Substitutions in a helical minibinder against a Bacillus phage-related protein

Target sequence: MIKIELINAKGEKETHTQSFINTRKFRSVLEFAAKVEDESNPLSELEQLDEMIMLVANLFDTDAVTFDTILDGVEGSKIAEVLQEIIGDVVGQKETQVQKEENRTELKKTVAKKKK

Starting binder sequence, 94 residues: MSEEELLEIFEEFAIEIFEEAEEKVKKNYEKNKDNPAKSAWNLAYHKSVTRMRIRDLRKEVEKYNSDPELVKKLKELAKELKEYYFEKWKKIIQ

Modelled complex:
Amino acid sequence: MIKIELINAKGEKETHTQSFINTRKFRSVLEFAAKVEDESNPLSELEQLDEMIMLVANLFDTDAVTFDTILDGVEGSKIAEVLQEIIGDVVGQKETQVQKEENRTELKKTVAKKKK
Amino acid sequence: MSEEELLEIFEEFAIEIFEEAEEKVKKNYEKNKDNPAKSAWNLAYHKSVTRMRIRDLRKEVEKYNSDPELVKKLKELAKELKEYYFEKWKKIIQ
Repeated sequence: MIKIELINAKGEKETHTQSFINTRKFRSVLEFAAKVEDESNPLSELEQLDEMIMLVANLFDTDAVTFDTILDGVEGSKIAEVLQEIIGDVVGQKETQVQKEENRTELKKTVAKKKK
Repeated sequence: MSEEELLEIFEEFAIEIFEEAEEKVKKNYEKNKDNPAKSAWNLAYHKSVTRMRIRDLRKEVEKYNSDPELVKKLKELAKELKEYYFEKWKKIIQ
């Protein structure tokens, strides 16, 4: 589950959540993370921020979370930290799933060795 | 302004950029000790932002003196600082 708090045009705080992150969304997050890590083609700070806003907006199914509502509804001094945290929460879901698969694989290898 | 003065100014401002980013790396690690993938993402993010800010700093210094030998020294100094700080950050999150 990911969530974002936005200040709407009336100055009211809105909290939006997204429980289900489908494979297409998850893949987009991993592709962006790989781009950030790639030193050969660095993004400018503004380019990276804009891409992070677009990426996070697409993680939420609700039309209330868009590029513009994020840009207008998150305090400018905090927006990079907010987006970084949300992306990290999605990436962190992959670690949990990958760790579970690795544990099952190691168990299978241990069982196979003992049958010999 | 002399080559040596520009190198000193660059180094001083560059260290400040790295030290500020280091504080954010430490903060992210403290919050996310139990999640290696999230910690690795946070580190990658801060390394990316820091590389961009150091490059921009170097280009600002080059506006005052664009002598190729000075630019080479600026790039070498940036590389040394980056190697020192990025290795230090990697150890912080281990």

The site on this Bacillus phage-related protein combined nonpolar residues, including F32, V36, M52 and I87, with acidic ones, including E39, E45, E85 and D89. The binder met it mainly through helix 2, whose W41 lay against target F32, A33, V36, Q84, I87 and G88. None of these binders was made or assayed, so every structure and outcome is a computed prediction. Each round changed the working design, meaning the best design up to that point.

1. V49→L lengthened a side chain on binder helix 2 that only grazed target E45 and Q48. Predicted affinity was essentially unchanged, and valine stayed. The leucine packed against E45, but binder M52 lost its own contact with E45, and binder R51 lost a hydrogen bond to the backbone of target V36. The gain and the losses may have cancelled.

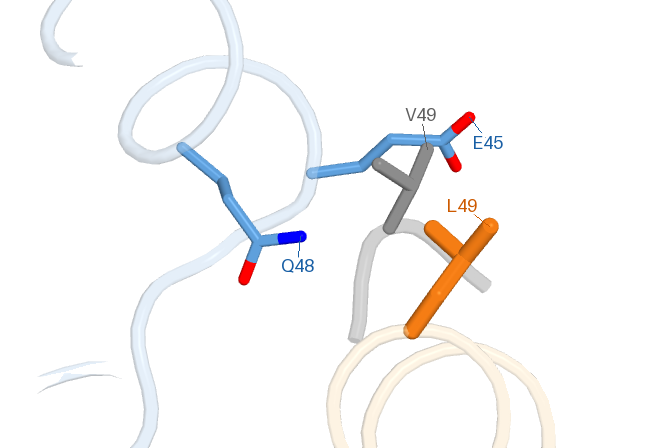
V49→L beside target E45 and Q48, with the old side chain in gray, the new one in orange and target residues in blue. Here and below, any dashes link polar atoms that lie close in one sampled model; the description keeps to bonds found in a majority of the models.

2. K31→L replaced a lysine on binder helix 1 that lay just within reach of target E85. The substitution was predicted to weaken binding greatly, and no reliable binding arrangement emerged. A positive charge can attract an acidic surface without close contact, and leucine may have forfeited that attraction.

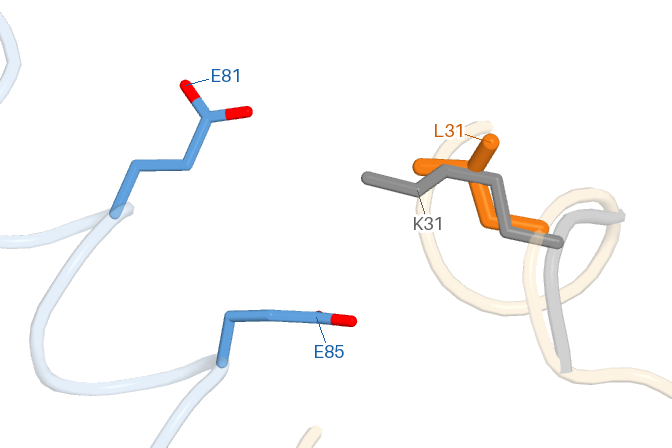
K31→L overlaid on the earlier design's pose, near target E81 and E85.

3. F18→L altered a residue of binder helix 1 that had no consistent contact with the target. Predicted affinity fell sharply, and the variant could not be placed with confidence. Interface contacts did not explain this, although the ring may have supported the binder's own fold.

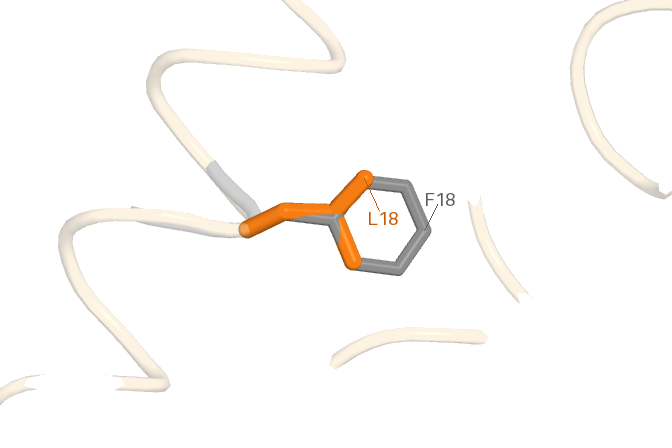
F18→L overlaid on the earlier design's pose, with no target residue near enough to draw.

4. P36→F put an aromatic ring on binder helix 2, where proline had lightly brushed target E95. This was predicted to destabilize the complex severely, leaving its geometry uncertain. Proline restricts the backbone and often suits the start of a helix, so either the loss of that restraint or the added bulk could have been responsible.

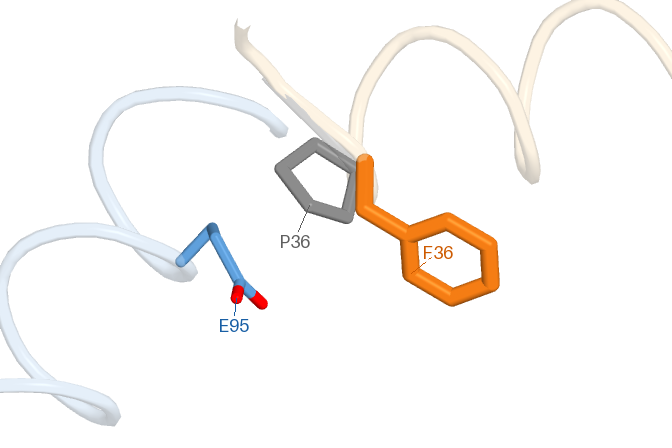
P36→F overlaid on the earlier design's pose, near target E95.

5. Y45→L exchanged the binder tyrosine that rested against target M52 and Q84 for a smaller, branched side chain. It was expected to hurt binding badly, and gave no dependable model of the complex. Leucine kept the nonpolar character but probably lacked the reach and flat face that suited this patch.

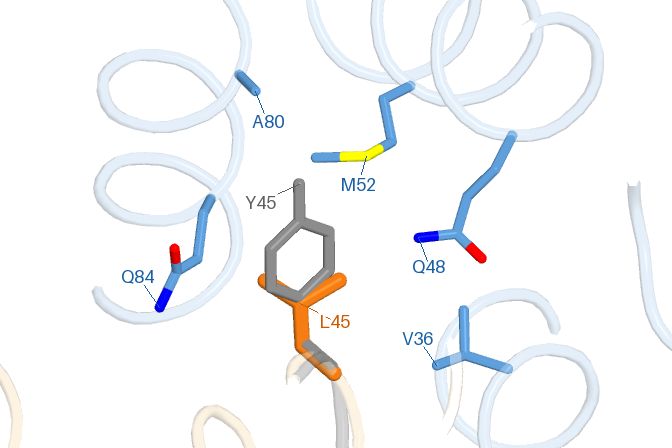
Y45→L overlaid on the earlier design's pose, among target V36, Q48, M52, A80 and Q84.

6. S48→E replaced a small binder residue that hydrogen-bonded to target Q48. A large decrease in predicted affinity followed, with no well-defined docking. Glutamate would have brought extra bulk and a negative charge close to target E37, D38 and E39, making both crowding and repulsion plausible.

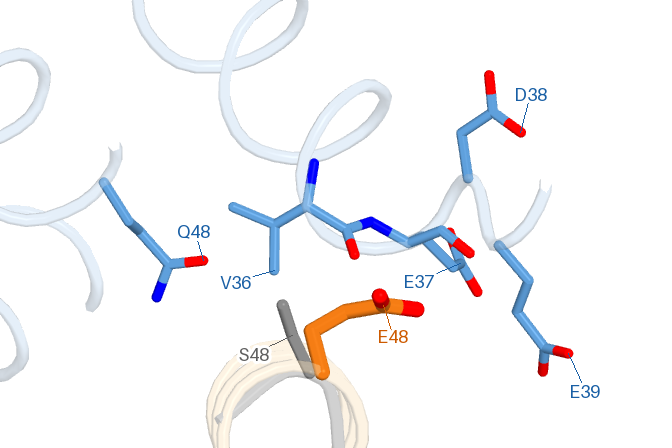
S48→E overlaid on the earlier design's pose, among target V36, E37, D38, E39 and Q48.

7. M52→Y changed the binder methionine that lay against target S44 and E45. The substitution was predicted to weaken binding substantially, and the variant found no convincing position on the target. A rigid ring may have been unable to follow a surface that the flexible methionine could fit.

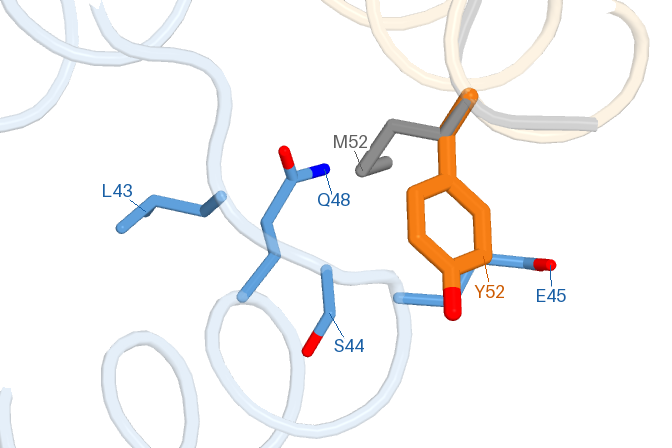
M52→Y overlaid on the earlier design's pose, near target L43, S44, E45 and Q48.

8. K38→Q removed the charge from a binder lysine that formed salt bridges with target E85 and D89 and lay over G88. Predicted affinity dropped steeply, and the binding mode became uncertain. Glutamine could offer hydrogen bonds but no ionic pairing, which was probably part of the cost.

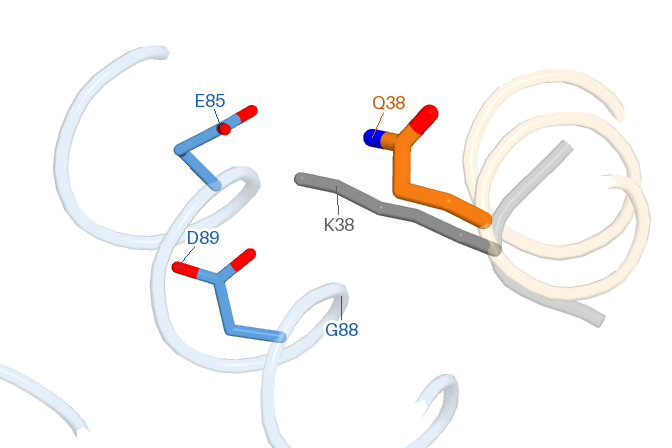
K38→Q overlaid on the earlier design's pose, near target E85, G88 and D89.

9. V was next tried at the same binder position: K38→V put a short, nonpolar side chain in place of the lysine bridging target E85 and D89. This too was predicted to destabilize the complex greatly, without a trustworthy structure. Valine offered neither length nor charge, and its branching generally suits helices less well. With no improvement so far, the starting sequence remained the working design.

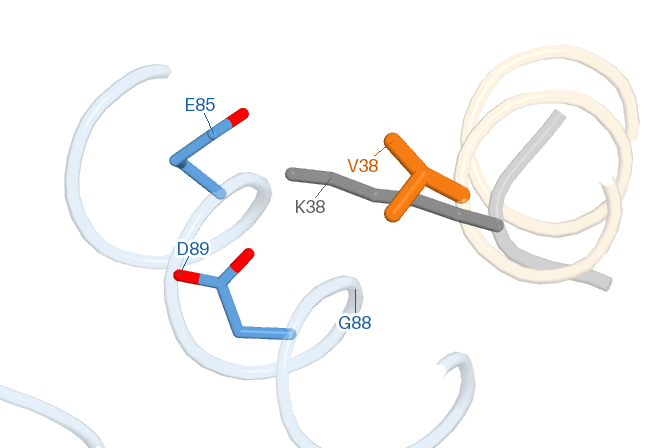
K38→V overlaid on the earlier design's pose, near target E85, G88 and D89.

10. A44→Q extended a residue on binder helix 2 that had only marginal contact with target V36. The substitution was predicted to strengthen binding greatly and entered the working design. The glutamine packed against target E37. Elsewhere, binder M52 gained contact with target Q48 and binder R55 hydrogen-bonded to the backbone of target L43, while binder R51 gave up its salt bridge with target E39. A longer, neutral polar side chain apparently suited this acidic edge and may have helped seat the rest of the helix.

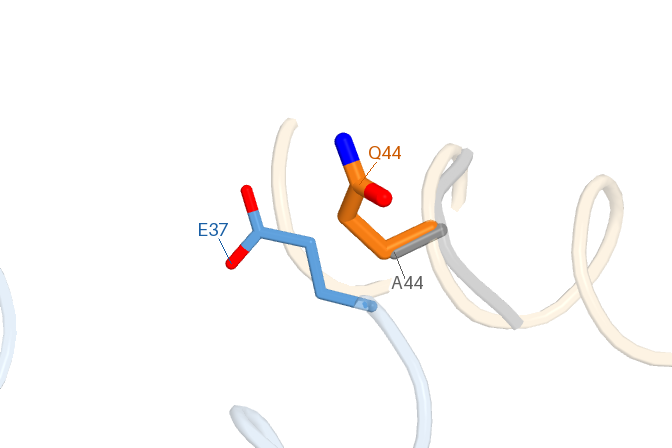
A44→Q beside target E37.

11. M52→A shortened the binder methionine, which by now touched target L43, S44, E45 and Q48. Predicted affinity decreased, and methionine was retained. Alanine reached only S44. Binder R51 regained its salt bridge with target E39 and binder R53 packed against target E45, but these evidently did not compensate. Together with the tyrosine result, this suggested a need for a side chain that was both long and adaptable.

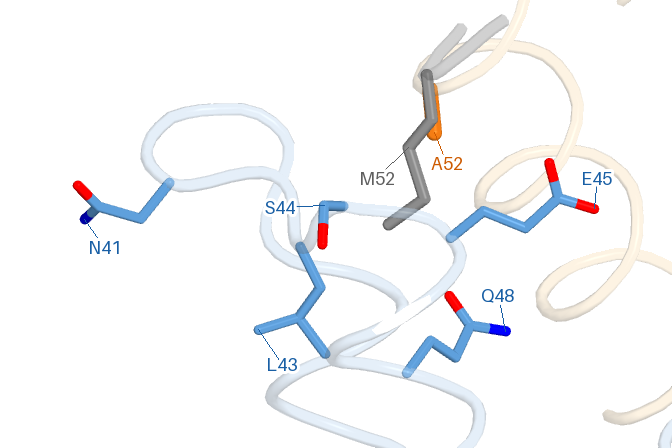
M52→A near target N41, L43, S44, E45 and Q48.

12. H46→Q replaced a histidine on binder helix 2 that hydrogen-bonded to target Q84 in the working design. The change was expected to hurt binding severely, and it yielded no credible arrangement of the two proteins. Glutamine can also form hydrogen bonds, so the reason was unclear, though its different shape may have fitted poorly.

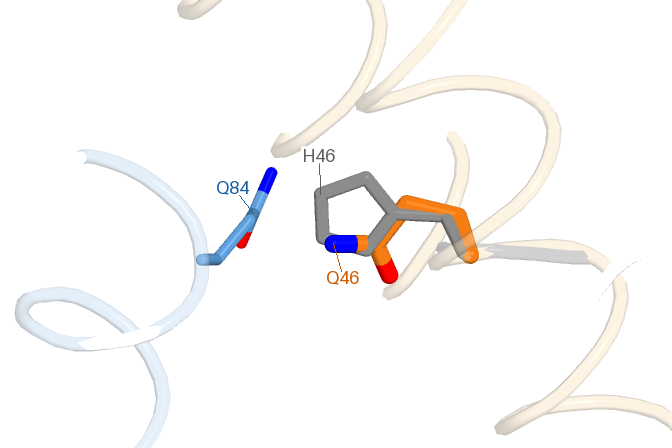
H46→Q overlaid on the earlier design's pose, near target Q84.

13. N28→L substituted a nonpolar side chain for the asparagine on binder helix 1 that also hydrogen-bonded to target Q84. This was predicted to weaken binding and was not kept. Leucine made only glancing contact with Q84, although the salt bridge from binder R51 to target E39 returned. Loss of the hydrogen bond was the likeliest cost in this setting.

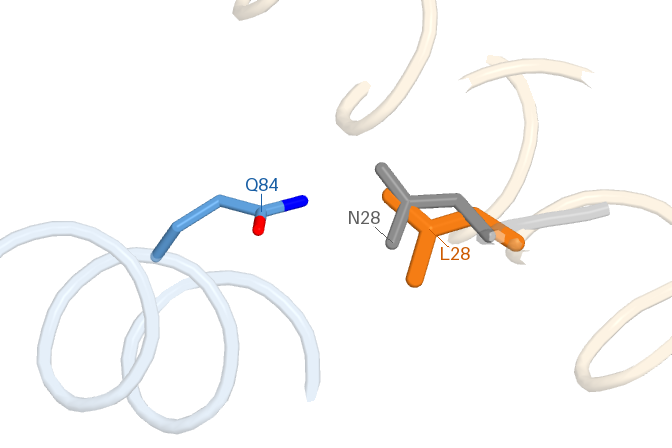
N28→L beside target Q84.

14. H46→A cut the binder histidine back to a methyl group, removing the side chain that hydrogen-bonded to target Q84. Predicted affinity increased, and A46 joined Q44 in the working design. Alanine made no lasting target contact, and binder N28 also lost its hydrogen bond to Q84, so the contacts did not account for the gain. Alanine favors helices and may have relieved crowding that histidine, and perhaps glutamine, imposed. The large loss with H46→Q was therefore unlikely to reflect a need for a hydrogen bond here.

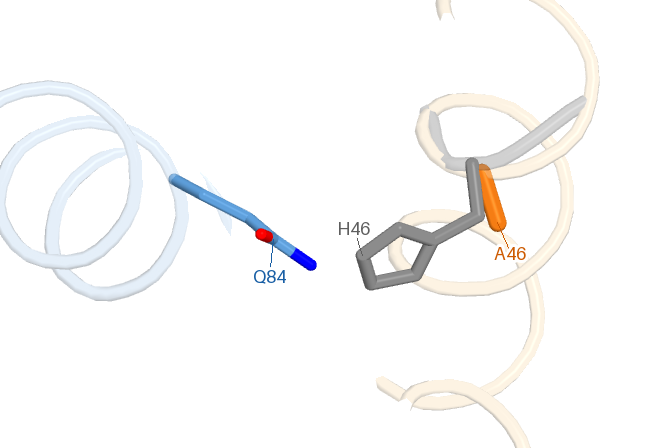
H46→A near target Q84.

15. N28→L was tried again, now with A46 present and the binder asparagine only skimming target Q84. Predicted affinity stayed about level, and asparagine remained. Leucine likewise made little contact with Q84. The contrast with round 13 suggested that the substitution was costly only when it had a hydrogen bond to break.

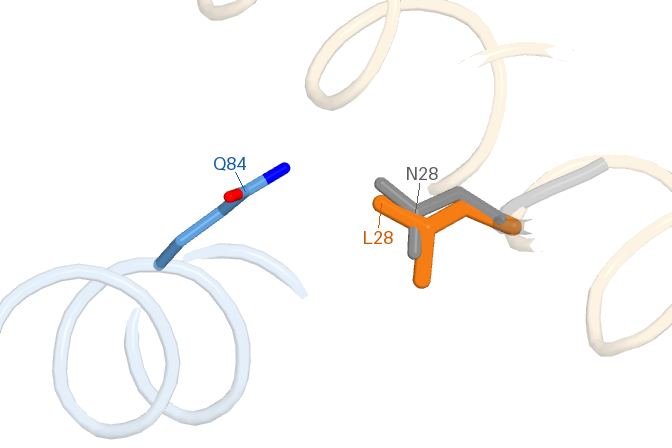
N28→L in the A46 background, beside target Q84.

16. Y45→M placed a flexible side chain where the binder tyrosine packed against target M52 and Q84. It was predicted to destabilize the complex, so tyrosine stayed. Methionine kept both contacts, but binder W41 and S48 lost their packing against target V36. A new hydrogen bond from binder Q44 to the backbone of target A33 and the restored R51 salt bridge with target E39 did not offset this. As neither leucine nor methionine matched tyrosine, the ring may have helped position its neighbors.

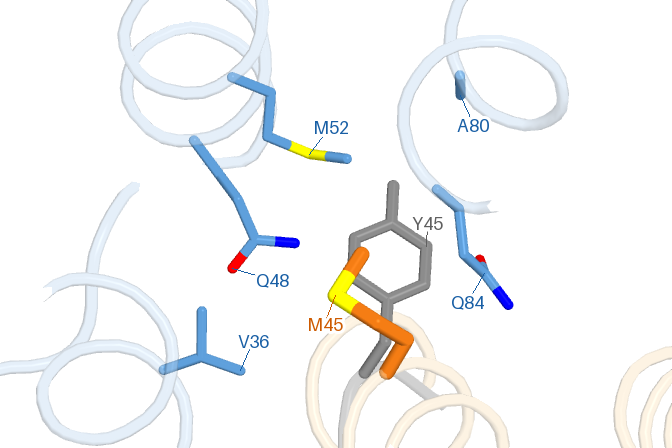
Y45→M among target V36, Q48, M52, A80 and Q84.

17. K38→R kept the positive charge of the binder lysine that paired with target E85 and D89 and covered G88. The substitution was predicted to weaken binding greatly. Yet arginine preserved both salt bridges and the G88 contact and added packing against target D89 and G92, while binder R51 again paired with target E39. Binder S48 lost contact with target V36, hinting that the larger group shifted the helix, but the contacts did not explain so large a loss. Charge alone was apparently insufficient.

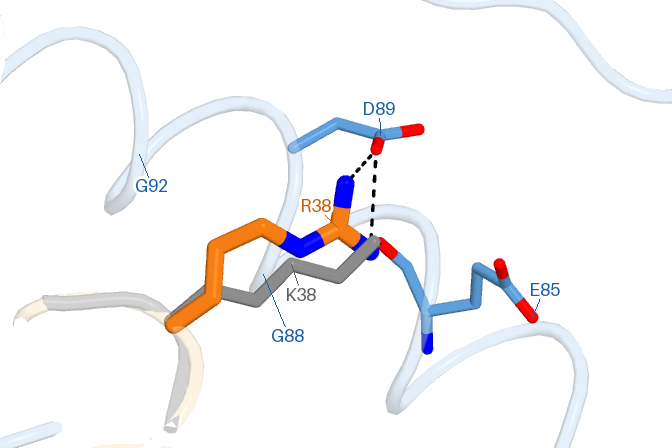
K38→R near target E85, G88, D89 and G92.

18. R53→Y replaced an arginine on binder helix 2 that formed a salt bridge with target E45 in the working design. Predicted affinity decreased sharply. Tyrosine scarcely reached E45, binder W41 lost packing against target Q84, and binder S48 lost it against target V36. Binder Q44 gained a hydrogen bond to the backbone of target A33 and binder R51 paired with target E39, but the missing charge and looser central packing probably mattered more.

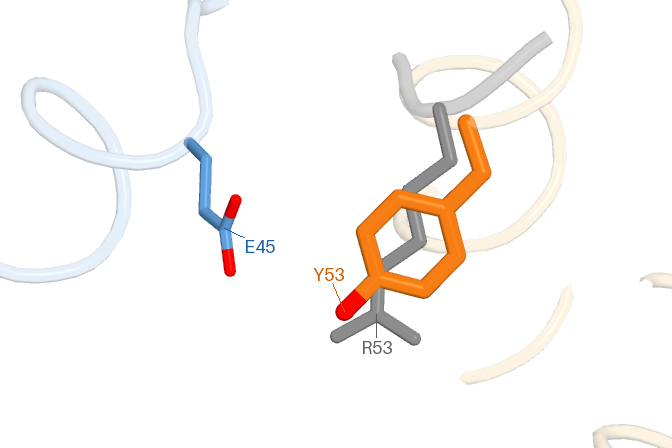
R53→Y beside target E45.

19. K38→H offered target E85, G88 and D89 a ring in place of the binder lysine that contacted them. It was expected to hurt binding greatly, and the complex could not be modelled reliably. Histidine is shorter and mostly uncharged at neutral pH. The four replacements together suggested that this position required both the charge and the slender shape of lysine.

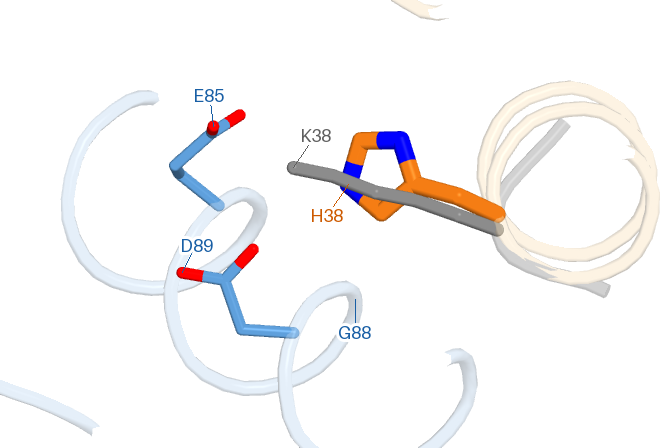
K38→H overlaid on the earlier design's pose, near target E85, G88 and D89.

The best design carried A44→Q and H46→A. It had a confidently modelled interface and was predicted to bind far more strongly than the starting design.

Final binder sequence: MSEEELLEIFEEFAIEIFEEAEEKVKKNYEKNKDNPAKSAWNLQYAKSVTRMRIRDLRKEVEKYNSDPELVKKLKELAKELKEYYFEKWKKIIQ

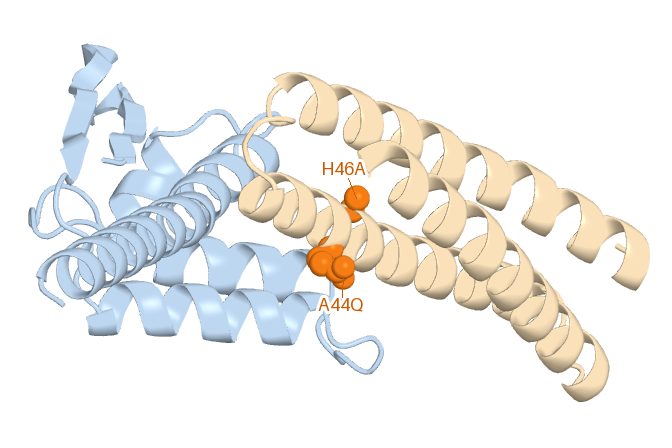
The whole final complex, with the target in pale blue, the binder in pale orange and the side chains that differ from the start as orange spheres.

The predictions favored a helix with aromatic packing at its center and positive charges on either side. Binder W41 covered the patch around target F32, V36 and I87, though it was never varied, and Y45 was preferred to aliphatic side chains against target M52 and Q84. Lysine at binder position 38 suited target E85 and D89, and arginine at 53 suited target E45. The models also favored neutral, polar Q44 against target E37, small S48 beside target Q48, flexible M52 along target L43 to Q48, and compact A46. Binder N42, R51 and R55 supplied hydrogen bonds whose individual importance went untested.

The predictions argued against an acidic side chain at binder position 48, a bulky ring or a short stub at 52, and every tested replacement of K38. They also favored keeping F18, K31 and P36, despite little or no target contact at the start. Extra contacts were an unreliable guide, since the salt bridge from binder R51 to target E39 repeatedly appeared in designs with lower predicted affinity. What the models seemed to favor was side chains that matched the target's local shape and charge while preserving the central packing.